Q: The target is a WhiB family transcriptional regulator from Streptomyces: MTAVETLLRRYDDALEAVTDEDMVAWCATSDPAAFHPDHVSGLNVAPYGDERIALRVCAGCPLTGPCLIQEFREVQSADDIKGVRGGLRQSERRALYAALAERGQQ

The starting minibinder is: SRLEEEIFSLLSEENAKVFREVLEIAREVYTPKEFELMLKMVRGNAKNMSPRIMLKFLREMREFRKRELQ

Structure prediction before any mutation:
């Protein structure tokens, strides 16, 4: 199982569970700057510093699934994907976005 | 702490019971910076809180940490 295949499964699971209700990300109503660390890691590097802090906290959020789905409904390009959201770091969500775009072309 | 008191004032009795265990495990597995960020996130969302989901995540994190320490 590749890392991208794991991300796609996570996305599919989140999509099946999502409702049509609008939601507000918990990080947006708390300390949004903490979830936009200056340093962002690539897929082959373990996260550290402020990015790791945000990831460990975000992963415990009950809204990670809906948060991920809402972001992908709103963004128009990988460049719009910033910070830590949906329990995933920027590089993971950008890789997922590209994989979903490729899936839609097939 | 002040954030903890504010959170408990907003929780139902059922959610407060579960959240006490959430805090106990969170103090064990999070650094002080992570713990404070978690409290801020919960404080802003206490009315919509799902402490059972948080508890499940924190129990998994604690189990992972135990394996690293062995």
């Amino acid at each position: 199982m590749t890392a991208v295949e794991t991300l796609l499964r996570r996305y599919d699971d989140a999509l099946e569970a999502v409702t049509d209700e609008d939601m507000v990300a918990w990080c947006a109503t708390s300390d949004p700057a903490a979830f936009h660390p200056d340093h962002v890691s690539g897929l082959n590097v373990a996260p550290y510093g402020d990015e790791r802090i945000a990831l460990r906290v975000c992963a415990g959020c009950p809204l990670t699934g809906p948060c991920l789905i809402q972001e992908f409904r709103e963004v128009q390009s990988a460049d719009d994907i910033k910070g830590v959201r949906g329990g995933l770091r920027q590089s993971e969500r950008r890789a997922l976005y590209a994989a979903l775009a490729e899936r839609g072309q097939q | 702490s002040r954030l903890e008191e504010e959170i408990f004032s907003l929780l139902s009795e059922e959610n407060a019971k579960v959240f006490r265990e959430v805090l106990e495990i969170a103090r064990e597995v999070y650094t002080p910076k992570e713990f404070e960020l978690m409290l801020k996130m919960v404080r802003g969302n206490a009315k919509n809180m799902s402490p059972r989901i948080m508890l499940k995540f924190l129990r998994e994190m604690r189990e992972f940490r135990k394996r690293e320490l062995q």

A: All structures and binding outcomes here are computed predictions, not assay measurements.

Q: What do the binder mutations L37->F and N45->D do to predicted affinity?

A: They lower it sharply, leaving no reliable pose. On the binder's third helix, L37 rests against target A34, F35 and V57, while N45 hydrogen-bonds to target T29 and the W26 backbone. Extra bulk or the new charge could be responsible.

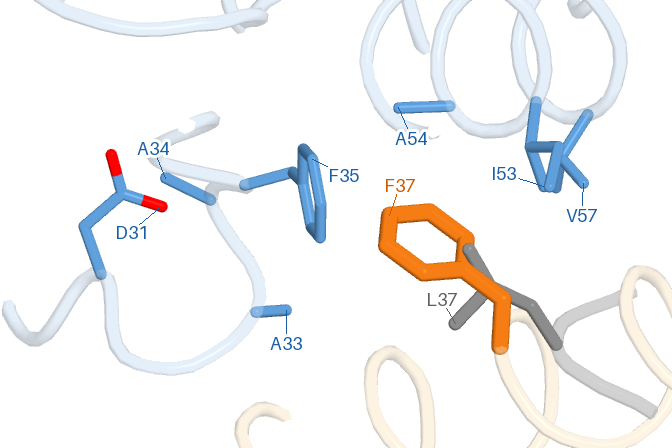
L37->F near target A34, F35 and V57, with the old side chain gray, the new orange and target residues blue. These views use one predicted model apiece and draw its polar contacts as dashes; some don't hold up in repeat predictions, and the text doesn't count them.

Q: Is predicted binding preserved, improved or reduced following N45->Q and E60->G?

A: Improved, making this the running best. The longer Q45 still touches target W26 and hydrogen-bonds to T29, though the backbone bond goes. Position 60 has no steady contact either way, and binder R52 gains salt bridges to target E21 and D22. Neither mutation can be credited alone.

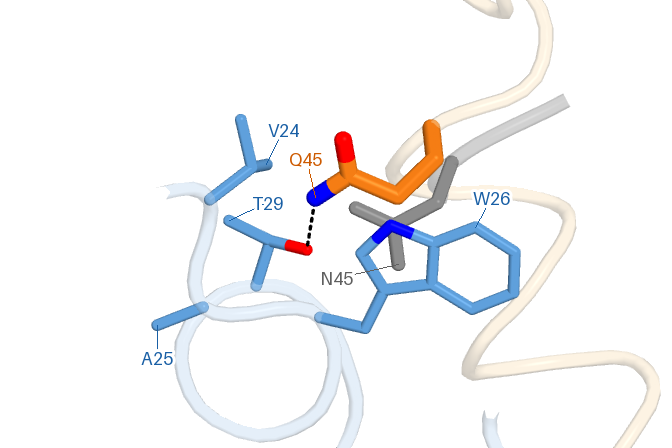
N45->Q beside target W26 and T29.

Q: If I add I25->L, M49->E and I53->Q, does predicted binding go down?

A: No, it goes up, and all three carry forward. Loop residue 49 switches from packing against target W26 to hydrogen-bonding with it. Binder residue 53 leaves target W26 and P62 for M23, while L25 stays off the interface. Q45 now bonds to the target's V24 and W26 backbone, so polar side chains may suit this edge.

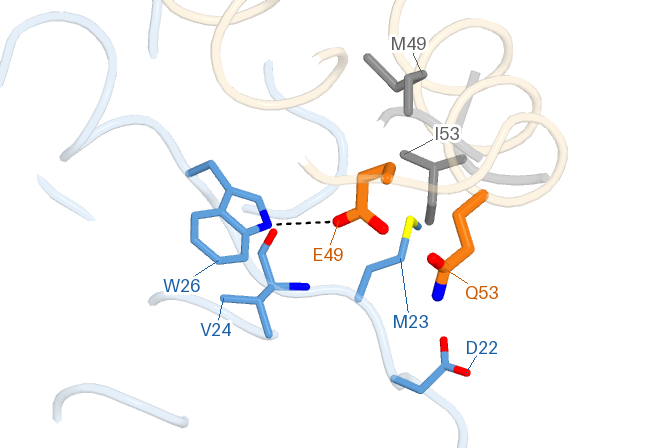
I53->Q and M49->E near target M23 and W26, with the old binder overlaid on the new pose.

Q: Explain what Y30->I, E34->M and F64->Y do to binding.

A: They severely impair predicted binding. I30 loses the tyrosine's packing and its hydrogen bond to the target's R56 backbone. M34 still packs but cannot form salt bridges with target R52 and R56. Y64 keeps its contact with target A59 and G60, so the losses around the arginines are the likelier cause.

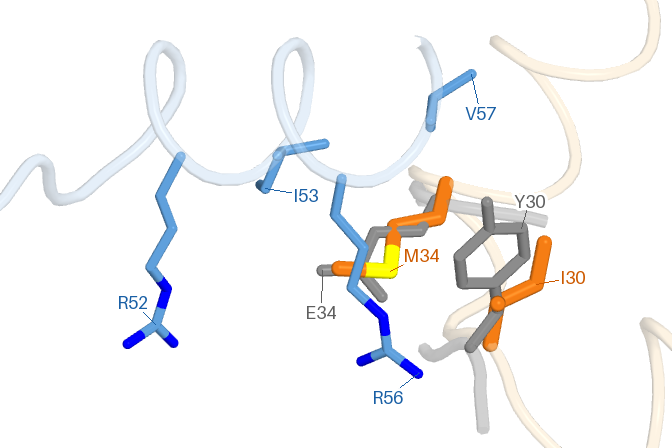
E34->M and Y30->I near target R52, R56 and V57.

Q: What is your verdict on Y30->W with E49->V: help, hindrance or neither?

A: A major hindrance, the predictions say. W30 still lies against target R56 and V57 but loses the backbone hydrogen bond. V49 gives up the bond to target W26 and only grazes A25. Either polar loss could matter.

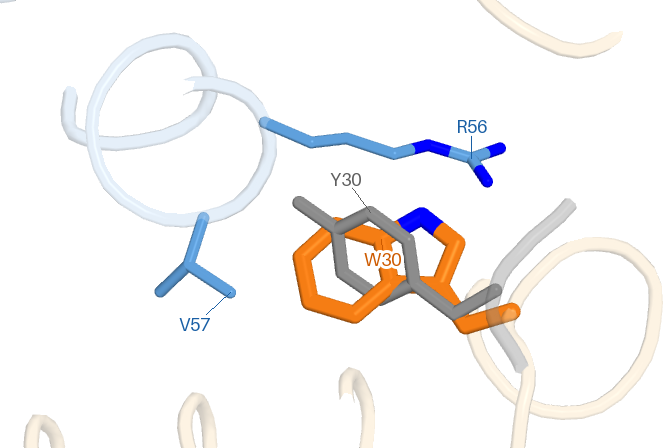
Y30->W beside target R56 and V57.

Q: Where does the mutant with L37->V, G44->Y and M61->L stand against the running best?

A: Behind it in predicted binding. V37 keeps the leucine's partners, L61 still touches target P62, and Y44 reaches target A28, S30, D31 and P32. However, binder Y30 and Q45 lose hydrogen bonds to the target backbone, perhaps because the added bulk disturbs the fit.

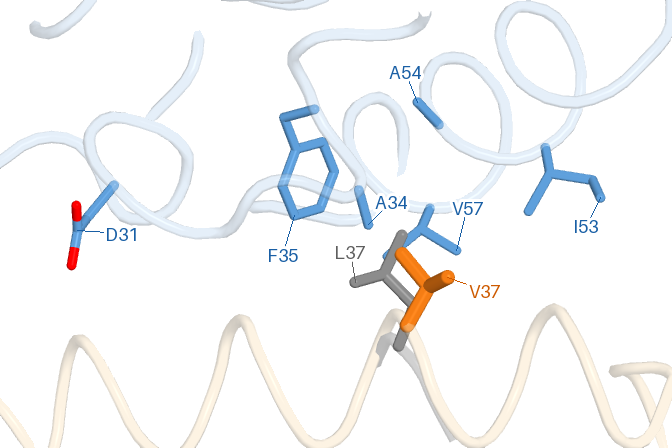
L37->V among target A34, F35, I53 and V57.

Q: What does F64->S do to predicted affinity?

A: It lowers it. The ring, on the binder's fourth helix, covers target A59 and G60, which serine no longer reaches. The pose shifts, costing binder E34 its salt bridge to target R52 and Q45 its backbone bonds. The ring probably steadies the whole arrangement.

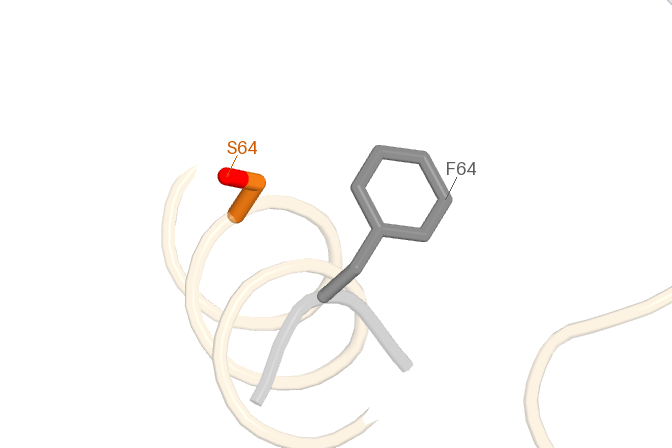
F64->S, with the old binder overlaid on the new pose.

Q: Is predicted binding preserved, improved or reduced following E34->Q, Q53->S and F64->L?

A: Greatly reduced. Neutral Q34 loses the salt bridges to target R52 and R56, and binder V29 and Y30 lose their hydrogen bonds to R56. S53 still touches target M23, while L64 slides toward target C61 and P62. The lost charge is a plausible cause, though not isolated here.

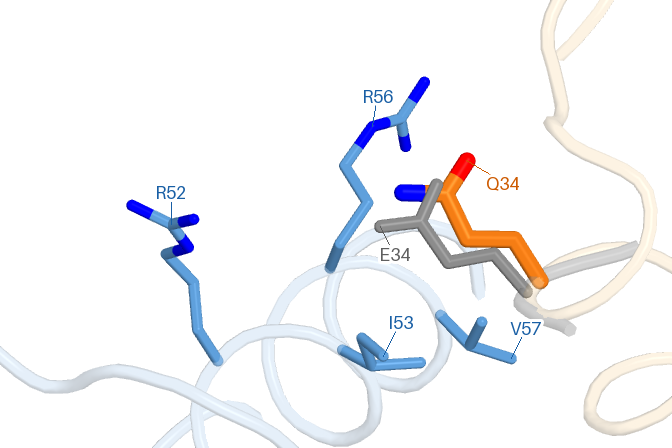
E34->Q near target R52, R56 and V57.

Q: If I introduce M61->N and F64->V, does predicted binding go down?

A: Yes, steeply. N61 still meets target P62, but V64 touches only G60, and binder F57 loses target C61. Smaller or more polar side chains probably cover this nonpolar patch less well.

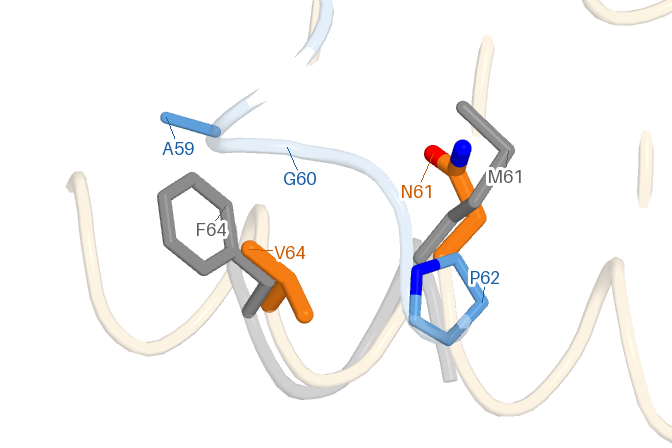
F64->V and M61->N beside target A59, G60 and P62.

Q: Explain what K47->E does to binding.

A: It enhances predicted binding and joins the running best. Neither residue at this third-helix position has a steady target contact, and binder K40 even loses its salt bridge to target D31. The contacts don't explain the gain.

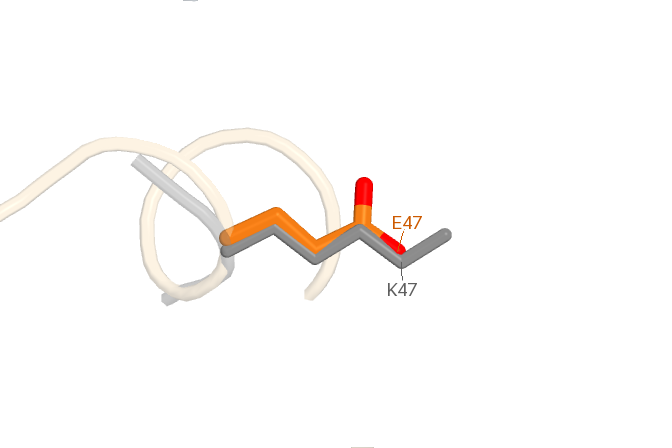
K47->E, with no target residue near enough to draw.

Q: Are E34->F, Q45->V and F64->V together a help, a hindrance or neither?

A: A severe predicted hindrance, with no trustworthy pose. The mutations remove the charge facing target R52 and R56, the amide bonding to the target's V24 and W26 backbone, and the ring over target A59 and G60. Their shares cannot be separated.

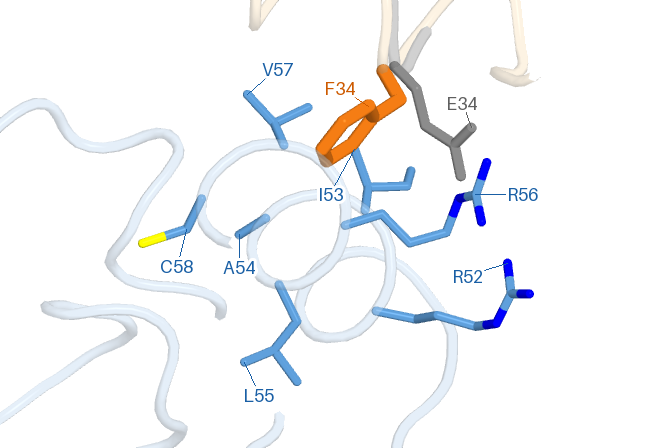
E34->F near target R52 and R56, with the mutant overlaid on the earlier pose.

Q: Where does M41->L stand relative to the running best?

A: It is predicted to fall behind. From the third helix, methionine packs against target V57 and C61, whereas leucine merely brushes these and C27. The longer, unbranched chain seems to reach this surface better.

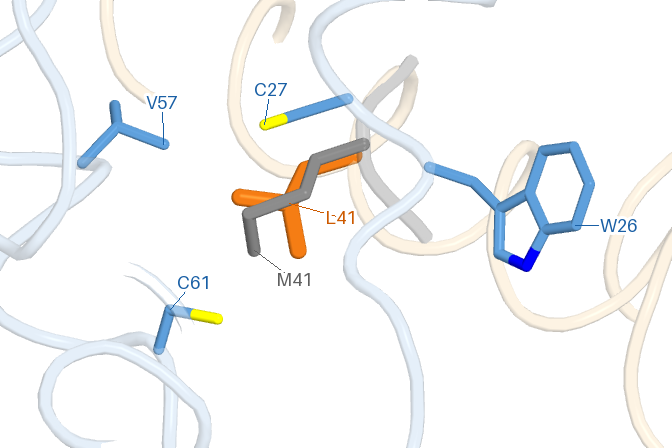
M41->L near target C27, V57 and C61.

Q: What do K33->M and F64->R do to predicted affinity?

A: They lower it. M33 touches target I53 as lysine does. R64 keeps contact with target G60 and adds hydrogen bonds to target T64 and the A59 and C61 backbone. These may not compensate for the ring, though K33->M could also contribute.

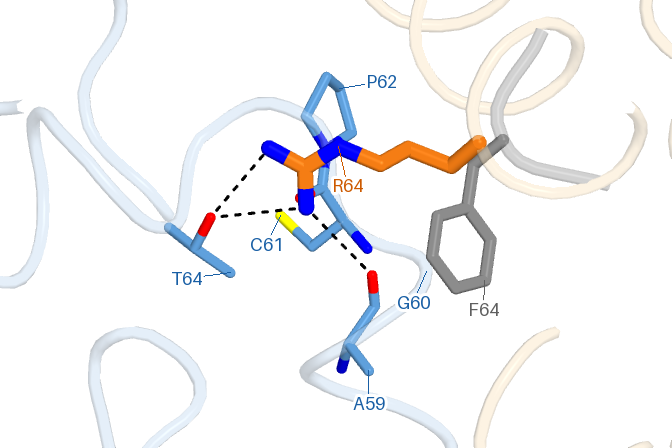
F64->R near target A59, G60, C61 and T64.

Q: Is predicted binding preserved, improved or reduced following Q53->Y?

A: Reduced. On the fourth helix, tyrosine packs against target M23 just as glutamine does, and contacts are even gained elsewhere, so they offer no clear explanation.

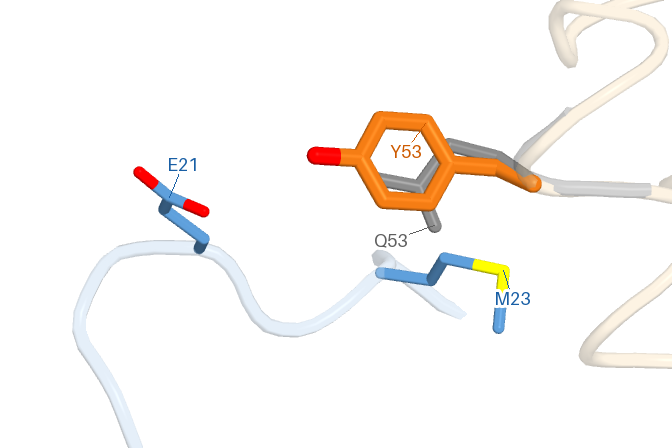
Q53->Y beside target E21 and M23.

Q: If I introduce L37->V, G44->A and F64->M, does predicted binding go down?

A: Yes, it drops. V37 adds target I53 to the leucine's partners and A44 packs against target W26 and C27, but M64 loses target A59. Binder Y30 also loses its bond to the target's R56 backbone, as in the earlier mutant changing positions 37 and 44.

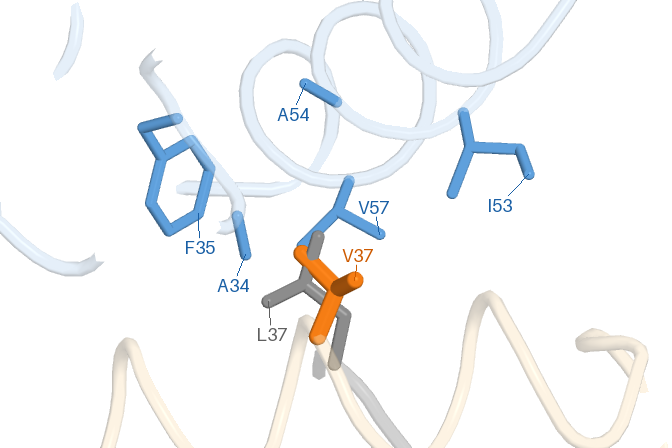
L37->V near target A34, F35, I53 and V57.

Q: Explain what E34->Q alone does to binding.

A: It greatly impairs predicted binding. Glutamine is similar in size and touches target R56 and V57, but the salt bridges to R52 and R56 vanish, along with the hydrogen bonds from binder V29 and Y30 to R56. The negative charge appears to anchor this region.

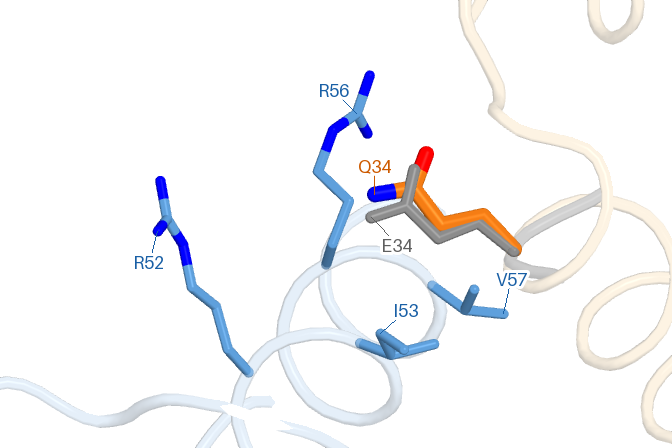
E34->Q beside target R52, R56 and V57.

Q: Which design is best overall?

A: The one carrying I25->L, N45->Q, K47->E, M49->E, I53->Q and E60->G. It has a confidently modelled interface and is predicted to bind far better than the start: SRLEEEIFSLLSEENAKVFREVLELAREVYTPKEFELMLKMVRGQAENESPRQMLKFLRGMREFRKRELQ

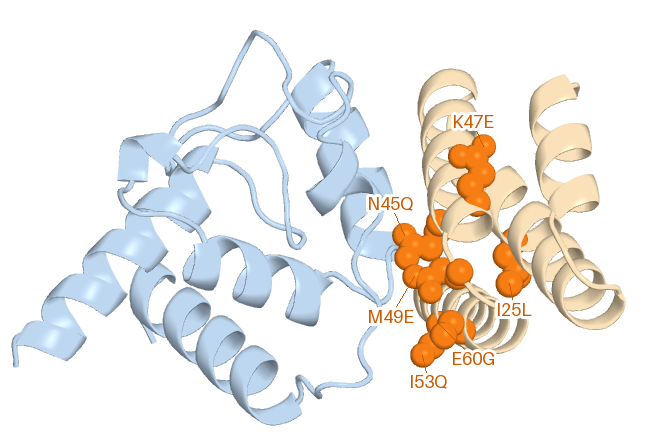
The final complex, with the target pale blue, the binder pale orange and changed side chains as orange spheres.

Q: What does this target want from a binder?

A: The predictions favor glutamate at binder position 34, facing target R52 and R56, with Y30 nearby bonding to the R56 backbone. They favor nonpolar packing in the middle: L37 against target A34, F35 and V57, and the long M41 against target V57 and C61. Binder F57 and M61 cover target P62, and the F64 ring lies over target A59 and G60.

At the edge, they favor Q45 bonding to the target's V24 and W26 backbone, and E49 and Q53 beside target M23, although these arrive with other mutations. E47 is favored without any direct contact.

They argue against neutralizing position 34, shrinking 64, branching 41 or placing tyrosine at 53. Mutants replacing Y30, L37 or G44 also fare worse, though only in combinations. Added contacts alone do not ensure better predicted binding.